# Exploring a minibinder for phosphoribosyl-dephospho-CoA transferase

The target is phosphoribosyl-dephospho-CoA transferase from Ligilactobacillus saerimneri.

Target sequence: MVTYNVHDLVFFSDVTDLTYAGSCPDWVATAVMRAPVGVIRRGQAPAGMLPIGIRGSNKSQRFGAYLPVTAVTDHLTSQEIRHFGRSNRQDKMLPIWQALDQINPYLDTHQYDWGLSGSAAYELVTGIPTVNQNSDLDFIAFNQEQLTPPKAQHLLDWLNSFGPHADVQIMRGQAGFSLEDYCYHHGQGVLVKSLQGPYLSADPWNE

Starting binder: MEELKKIFEGITKDMTLEEIEEVLKKKAEELGYKLEAFALDKETGYLKVVVQNLDEEGEWDDYIVLEEKLN

A model of the two together, with the target as the first chain:
Amino acid sequence: MVTYNVHDLVFFSDVTDLTYAGSCPDWVATAVMRAPVGVIRRGQAPAGMLPIGIRGSNKSQRFGAYLPVTAVTDHLTSQEIRHFGRSNRQDKMLPIWQALDQINPYLDTHQYDWGLSGSAAYELVTGIPTVNQNSDLDFIAFNQEQLTPPKAQHLLDWLNSFGPHADVQIMRGQAGFSLEDYCYHHGQGVLVKSLQGPYLSADPWNE
Amino acid sequence: MEELKKIFEGITKDMTLEEIEEVLKKKAEELGYKLEAFALDKETGYLKVVVQNLDEEGEWDDYIVLEEKLN
Repeated sequence: MVTYNVHDLVFFSDVTDLTYAGSCPDWVATAVMRAPVGVIRRGQAPAGMLPIGIRGSNKSQRFGAYLPVTAVTDHLTSQEIRHFGRSNRQDKMLPIWQALDQINPYLDTHQYDWGLSGSAAYELVTGIPTVNQNSDLDFIAFNQEQLTPPKAQHLLDWLNSFGPHADVQIMRGQAGFSLEDYCYHHGQGVLVKSLQGPYLSADPWNE
Repeated sequence: MEELKKIFEGITKDMTLEEIEEVLKKKAEELGYKLEAFALDKETGYLKVVVQNLDEEGEWDDYIVLEEKLN
């Protein structure tokens, strides 16, 4: 049995494999022709379907769709992607790649179950130039042991010390919250993204 | 984004949570958004508001978080 987690990448054959509400923008077919890949997104899907997102050439081009599980031709976890080789990095001198190379050994040595997501993950998998000088480094932290506020702040500061901004989503099952929000929230709580929609939590670790 | 900050207009920390919710829902809808969540920290006066754009297709974790210290 294959388990599909939020932020995993799935491959398929053709834009005609997708179903969606409403109309499909013209750019989606072009994006799928370049790379027939979608990101597993949080959300409900009909039985036998995966909720996925298609990324276009810029961050404003995001399209939500459903992909039959039977149409999946390949599946990469965000953890697998974090260890992808360097051959698909289009501009190897970008700060995001240098930061990733410095962060990965620490994560591996301390056995952190973290994955890579976002534009870096997309470029590593597809070879399509996606990251730039200002790109954030997006991590997905699975099975993360609860951090006290001081330990969370120390980790965030360390991740950010390599130049690029680090976005870490701490996963609780299929729900998740931001390490940065946890570090800097006020008494009104931390935003938790869940299958039933977003909510604000005073204790995102134990919900 | 500048227009969305108007969601805080007319809200003070003296208001009840029910009053705040009613204003937020109305303002969000007028601006083309759905109110998803909000919380007020009465000690600090900070109000955090979470909305989603009504015009976007599909769920994509694209929530907008706004925060303002109330008077």

Every structure and binding effect described here is computed rather than measured.

## 1. A39N and K48R

Would A39N with K48R hurt how this binder sticks to the target? No, it should help, actually.

On the binder's first strand, A39 rests against target Q188, whereas N39 hydrogen-bonds to that residue's backbone and touches target L200. On the second strand, R48 keeps the lysine's salt bridge to target D181 and hydrogen bond to the G189 backbone, and also reaches H185. Binder E67 gains a hydrogen bond to H185, while binder D41 loses its contacts.

The new polar contacts may explain the gain, though neither replacement can take sole credit. This mutant becomes the current lead.

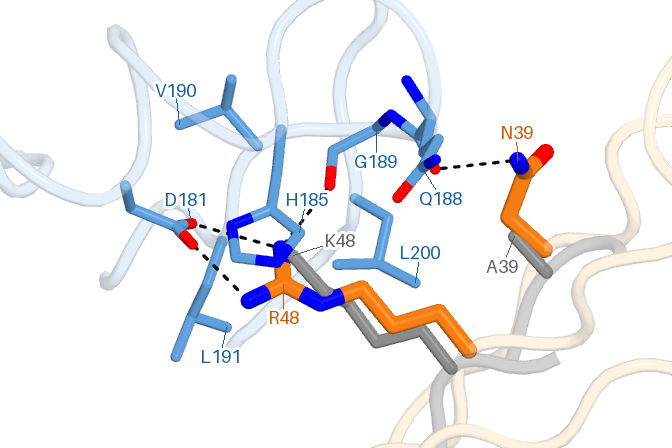
K48R and A39N, with old side chains in gray, new ones in orange and target residues including D181, H185 and Q188 in blue. Each close-up shows one of several predicted models, with close polar atoms joined by dashes; the description keeps to bonds found in a majority of the models.

## 2. E59K and D61E

Would E59K with D61E count as affinity maturation? No, predicted affinity stays about flat.

In the binder's loop, K59 gains a backbone hydrogen bond to target R41, which E59 only grazes. E61 preserves the salt bridge to target R42 but loses a backbone hydrogen bond to target K193. The effects may cancel, and the current lead stays.

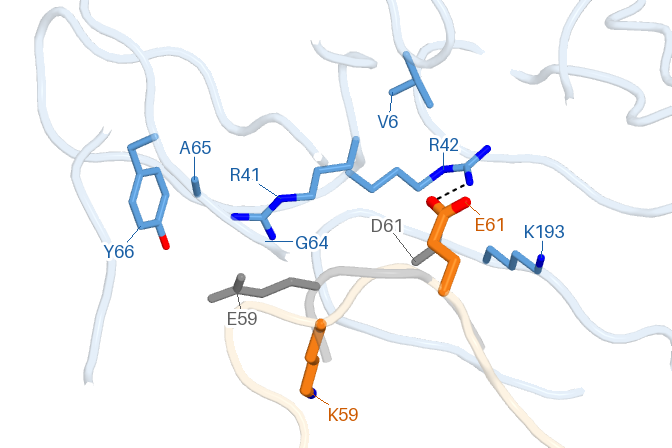
D61E and E59K beside target R41, R42 and K193.

## 3. Y63M

How does Y63M change affinity for the target? It is predicted to lower it sharply.

The binder's loop residue Y63 lies against target K193 and P198. Aromatic rings sit well on proline, and flexible methionine may be a poor substitute. The mutant cannot be placed reliably on the target, so its contacts are unknown. Y63 stays.

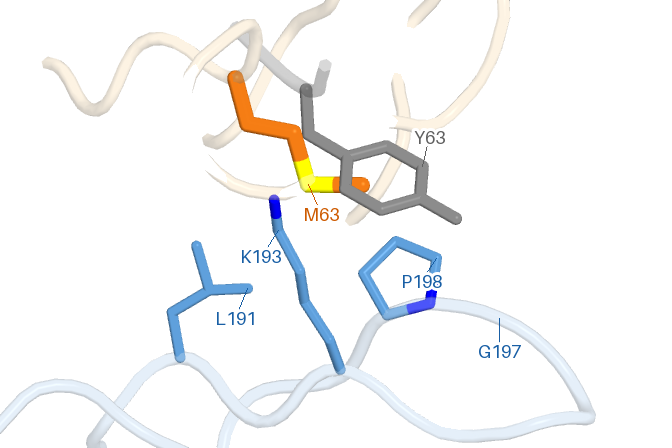
Y63M near target L191, K193 and P198.

## 4. R48I and E57S

Where does the mutant with R48I and E57S land relative to the current lead? Far below it in predicted binding.

Its position on the target is uncertain, but isoleucine cannot reproduce R48's salt bridge to target D181 or its side-chain hydrogen bonding. The binder's loop residue E57 has no steady contact to lose, making R48I the likelier cause. Neither is kept.

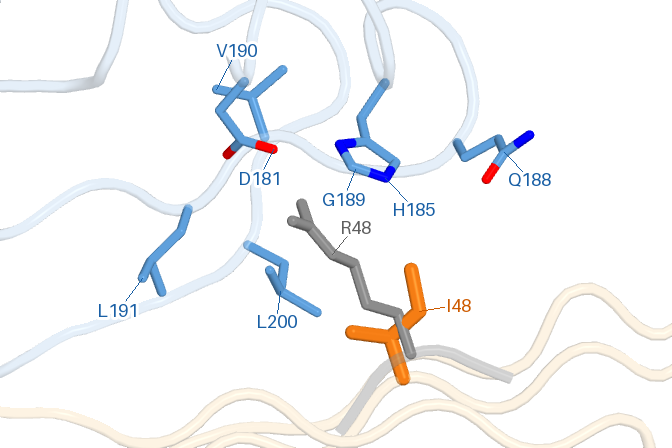
R48I beside target D181, H185 and G189.

## 5. N39G

Does N39G cost us anything in binding? No real cost; predicted binding holds.

Glycine gives up the hydrogen bond to target Q188 and only brushes Q188 and L200. Meanwhile, binder D41 settles against target G187 and Q188, and binder R48 also meets Q188, which may compensate. The current lead keeps N39.

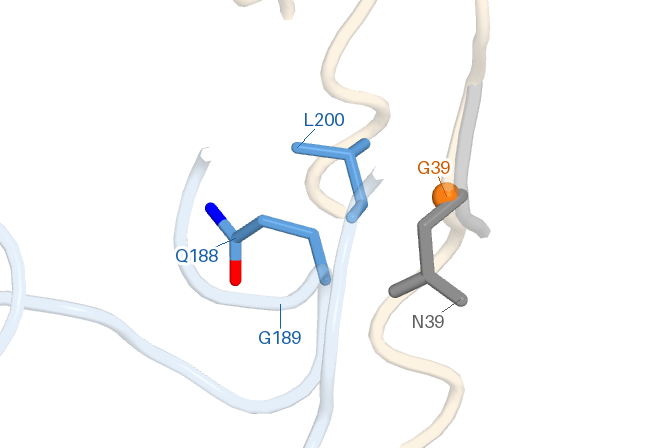
N39G near target Q188, G189 and L200.

## 6. E36A and W60N

Good or bad for binding: E36A with W60N? Bad, according to the prediction.

On the first strand, binder position 36 touches target P198 either way. The loop changes more: W60 spreads across target R41, G53 and R62, while asparagine scarcely reaches R41. Losing that broad surface is the likelier cause, though this pair cannot establish it. Both replacements are dropped.

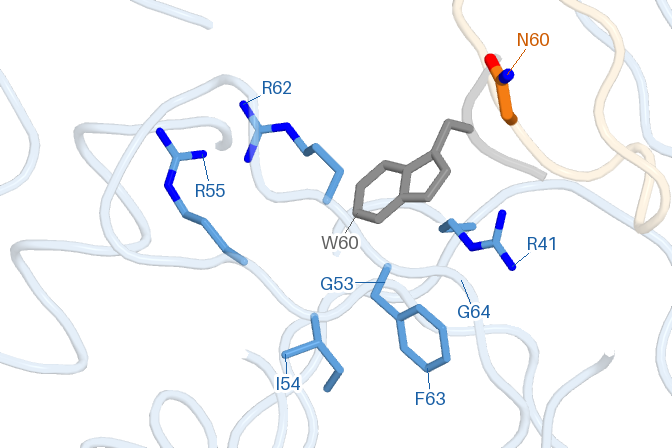
W60N beside target R41, G53 and R62.

## 7. W60I

Would W60I weaken the binder's hold? Yes, it's predicted to hurt badly.

Isoleucine still touches target R41 but loses G53 and R62, and binder R48 and E67 both lose contact with target H185. Hydrophobicity alone seems insufficient here, perhaps because a flat ring fits against arginines and glycine better than a short, branched chain. W60 stays.

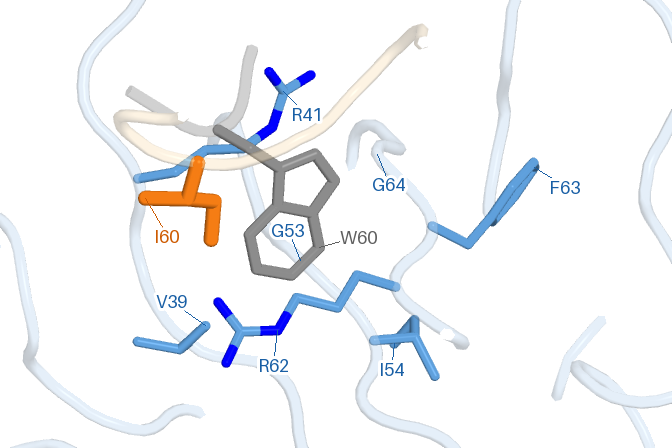
W60I among target R41, G53, R62 and F63.

## 8. E57Y

Would E57Y be an affinity-maturing change? No, computed affinity hardly moves.

Where the loop's glutamate has no lasting partner, tyrosine reaches target P25 and F63. This extra contact, apparently at the edge of the interface, brings no clear benefit, and the current lead is unchanged.

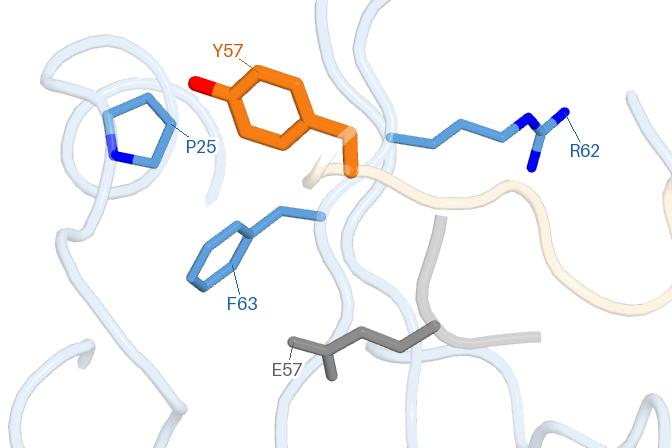
E57Y near target P25, R62 and F63, with the old binder laid onto the new pose.

## 9. W60Q and D61W

How do W60Q and D61W change affinity? They are expected to lower it greatly.

No dependable bound arrangement emerges. The pair removes both the ring that covers target R41, G53 and R62 and the negative charge that pairs with target R42. Either loss could matter, and a tryptophan one position along does not rescue the mutant. Neither replacement carries forward.

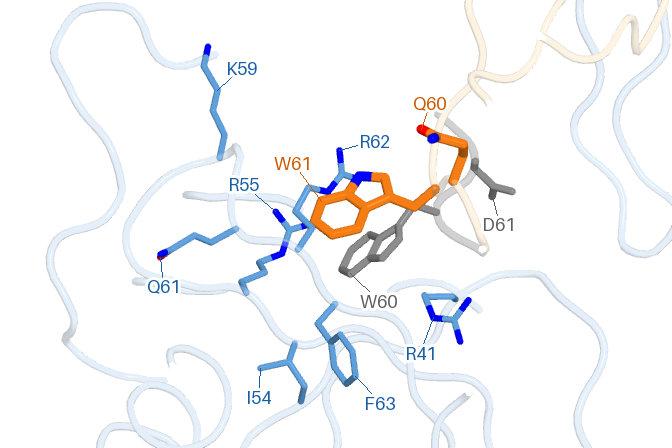
D61W and W60Q near target R41, R62 and F63, with the mutant laid onto the earlier design's pose.

## 10. R48L and W60H

Where do R48L and W60H leave the binder relative to the current lead? Far below it in modelled binding.

The mutant's contacts are too uncertain to read. Leucine cannot form R48's salt bridge to target D181, and histidine offers target R41 and R62 a smaller ring than W60 does. Their shares of the loss cannot be separated, and both are discarded.

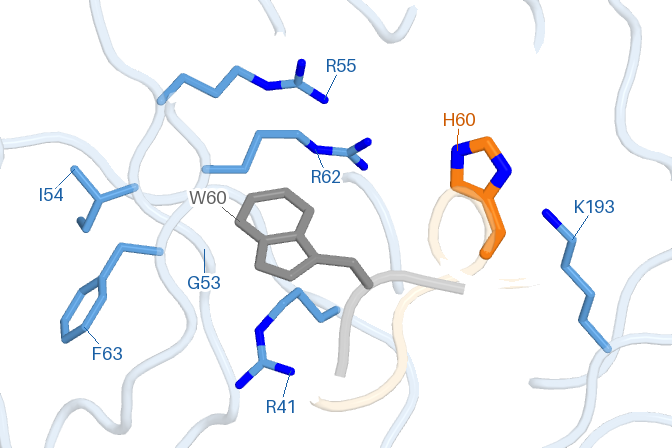
W60H near target R41, G53 and R62, with the mutant laid onto the earlier design's pose.

## 11. W60N

Does W60N alone cost us any binding? Yes, a loss is predicted.

Asparagine makes no steady contact where tryptophan meets target R41, G53 and R62, and binder E67 loses its hydrogen bond to target H185. W60N could therefore account for mutant 6's decline without E36A. The current lead stands.

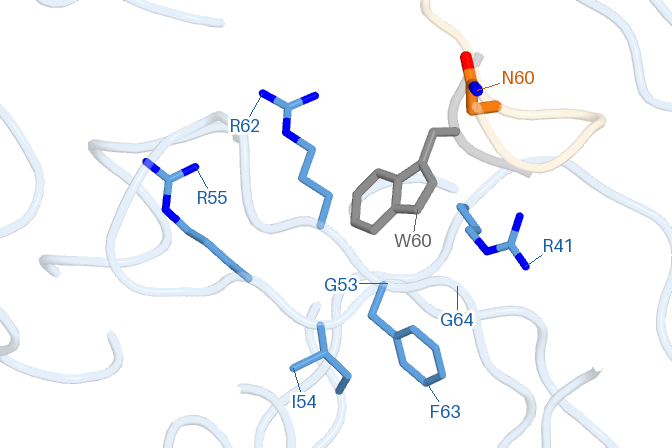
W60N with target R41, G53, R62 and G64.

## 12. V50I and E59D

Good or bad for binding: V50I with E59D? Very bad, the prediction says.

On the second strand, I50 touches the same target residues as valine: L191, P198 and L200. Binder D59 skims target R41, as E59 does, and also R42. These contacts do not explain so large a drop. Crowding by isoleucine is one possibility, but neither replacement is isolated, and neither is kept.

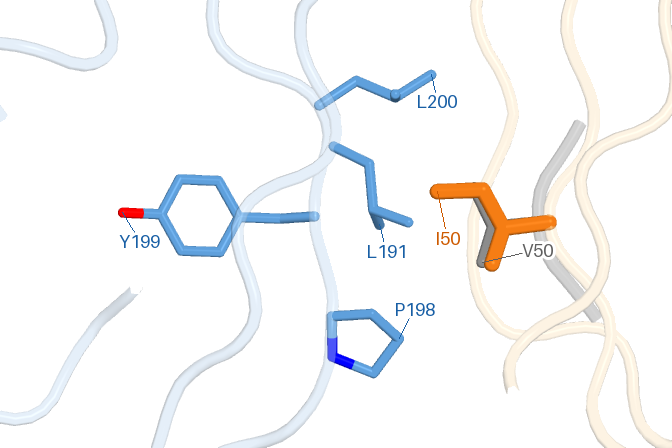
V50I beside target L191, P198 and L200.

## 13. E59L

How does E59L change affinity? It is predicted to raise it.

The loop goes from grazing target R41 to making a backbone hydrogen bond with it. Leucine's side chain cannot hydrogen-bond, so it may help by shaping the loop. K59 makes such a bond in mutant 2 without a net gain, albeit alongside D61E, so the bond may be only part of the reason. E59L joins the current lead.

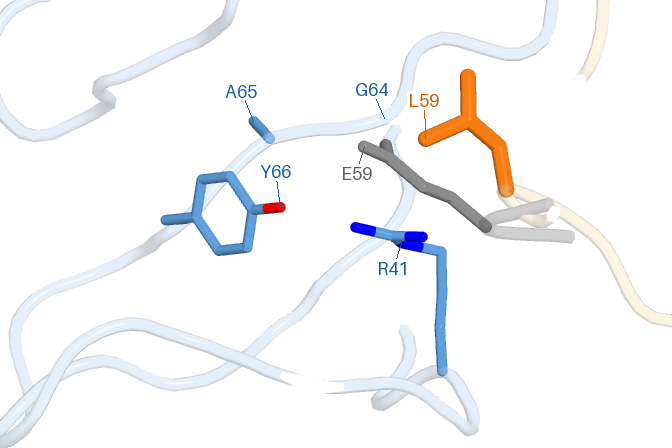
E59L near target R41, G64, A65 and Y66.

## 14. L59W

Where does L59W land relative to the current lead? About on par in predicted binding.

Tryptophan trades the backbone hydrogen bond to target R41 for packing against R41, G64 and A65. The exchange appears roughly even, so L59 stays.

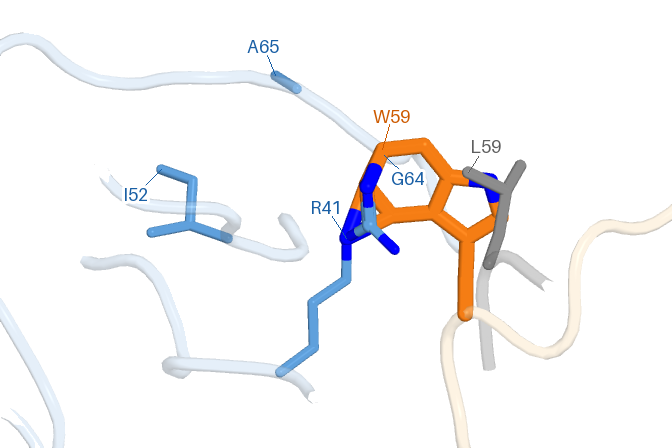
L59W beside target R41, G64 and A65.

## 15. E36L and E67D

Do E36L and E67D cost us anything? No, the mutant is predicted to gain binding.

Binder L36 keeps the contact with target P198, and its nonpolar side chain may suit proline better than glutamate does. On the third strand, the shorter D67 hydrogen-bonds to target Q188 instead of H185. Binder R48 also leaves H185, while binder N39 and D41 add packing against target Q188 and G187, respectively, and binder T44 hydrogen-bonds to the target's H186 backbone.

Either replacement could drive the gain, and both are kept.

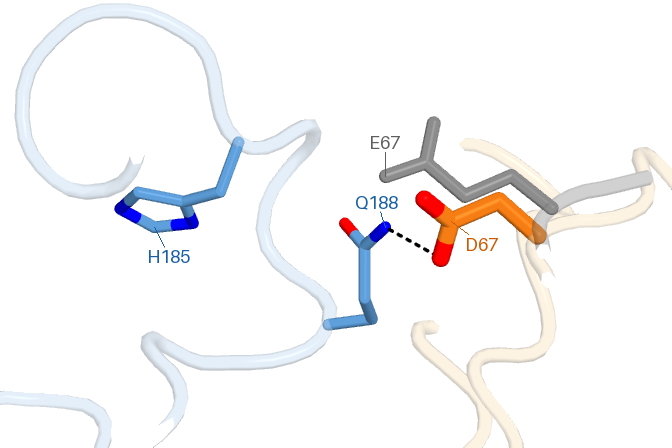
E67D beside target H185 and Q188.

## What this target wants

The best design overall carries E36L, A39N, K48R, E59L and E67D. It is predicted to bind far better than the starting binder, with a confidently modelled interface.

Final binder: MEELKKIFEGITKDMTLEEIEEVLKKKAEELGYKLLAFNLDKETGYLRVVVQNLDEEGLWDDYIVLDEKLN

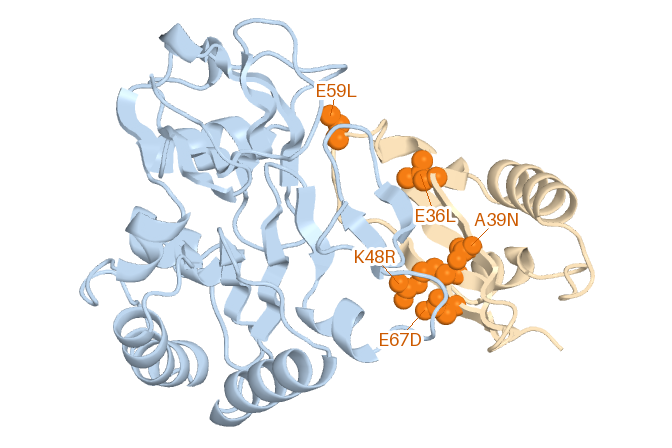
The whole final complex, with the target in pale blue, the binder in pale orange and side chains that differ from the start as orange spheres.

The predictions most clearly favor aromatic residues in the binder's loop: W60 against target R41, G53 and R62, and Y63 against target K193 and P198. They also favor complementary charges, with binder R48 facing target D181 and binder D61 facing target R42, though that evidence comes from paired replacements.

Leucine is favored at binder position 59, with tryptophan about as good. On the strands, the best design sets nonpolar L36 and V50 against the target patch around P198, and polar N39 and D67 against target Q188. Binder positions 39 and 57 have some latitude, tolerating glycine and tyrosine, respectively.

The predictions argue against shrinking W60 or exchanging Y63 for methionine. Aliphatic residues at binder position 48 also look risky, although they appear only in pairs, as does the combination of V50I with E59D.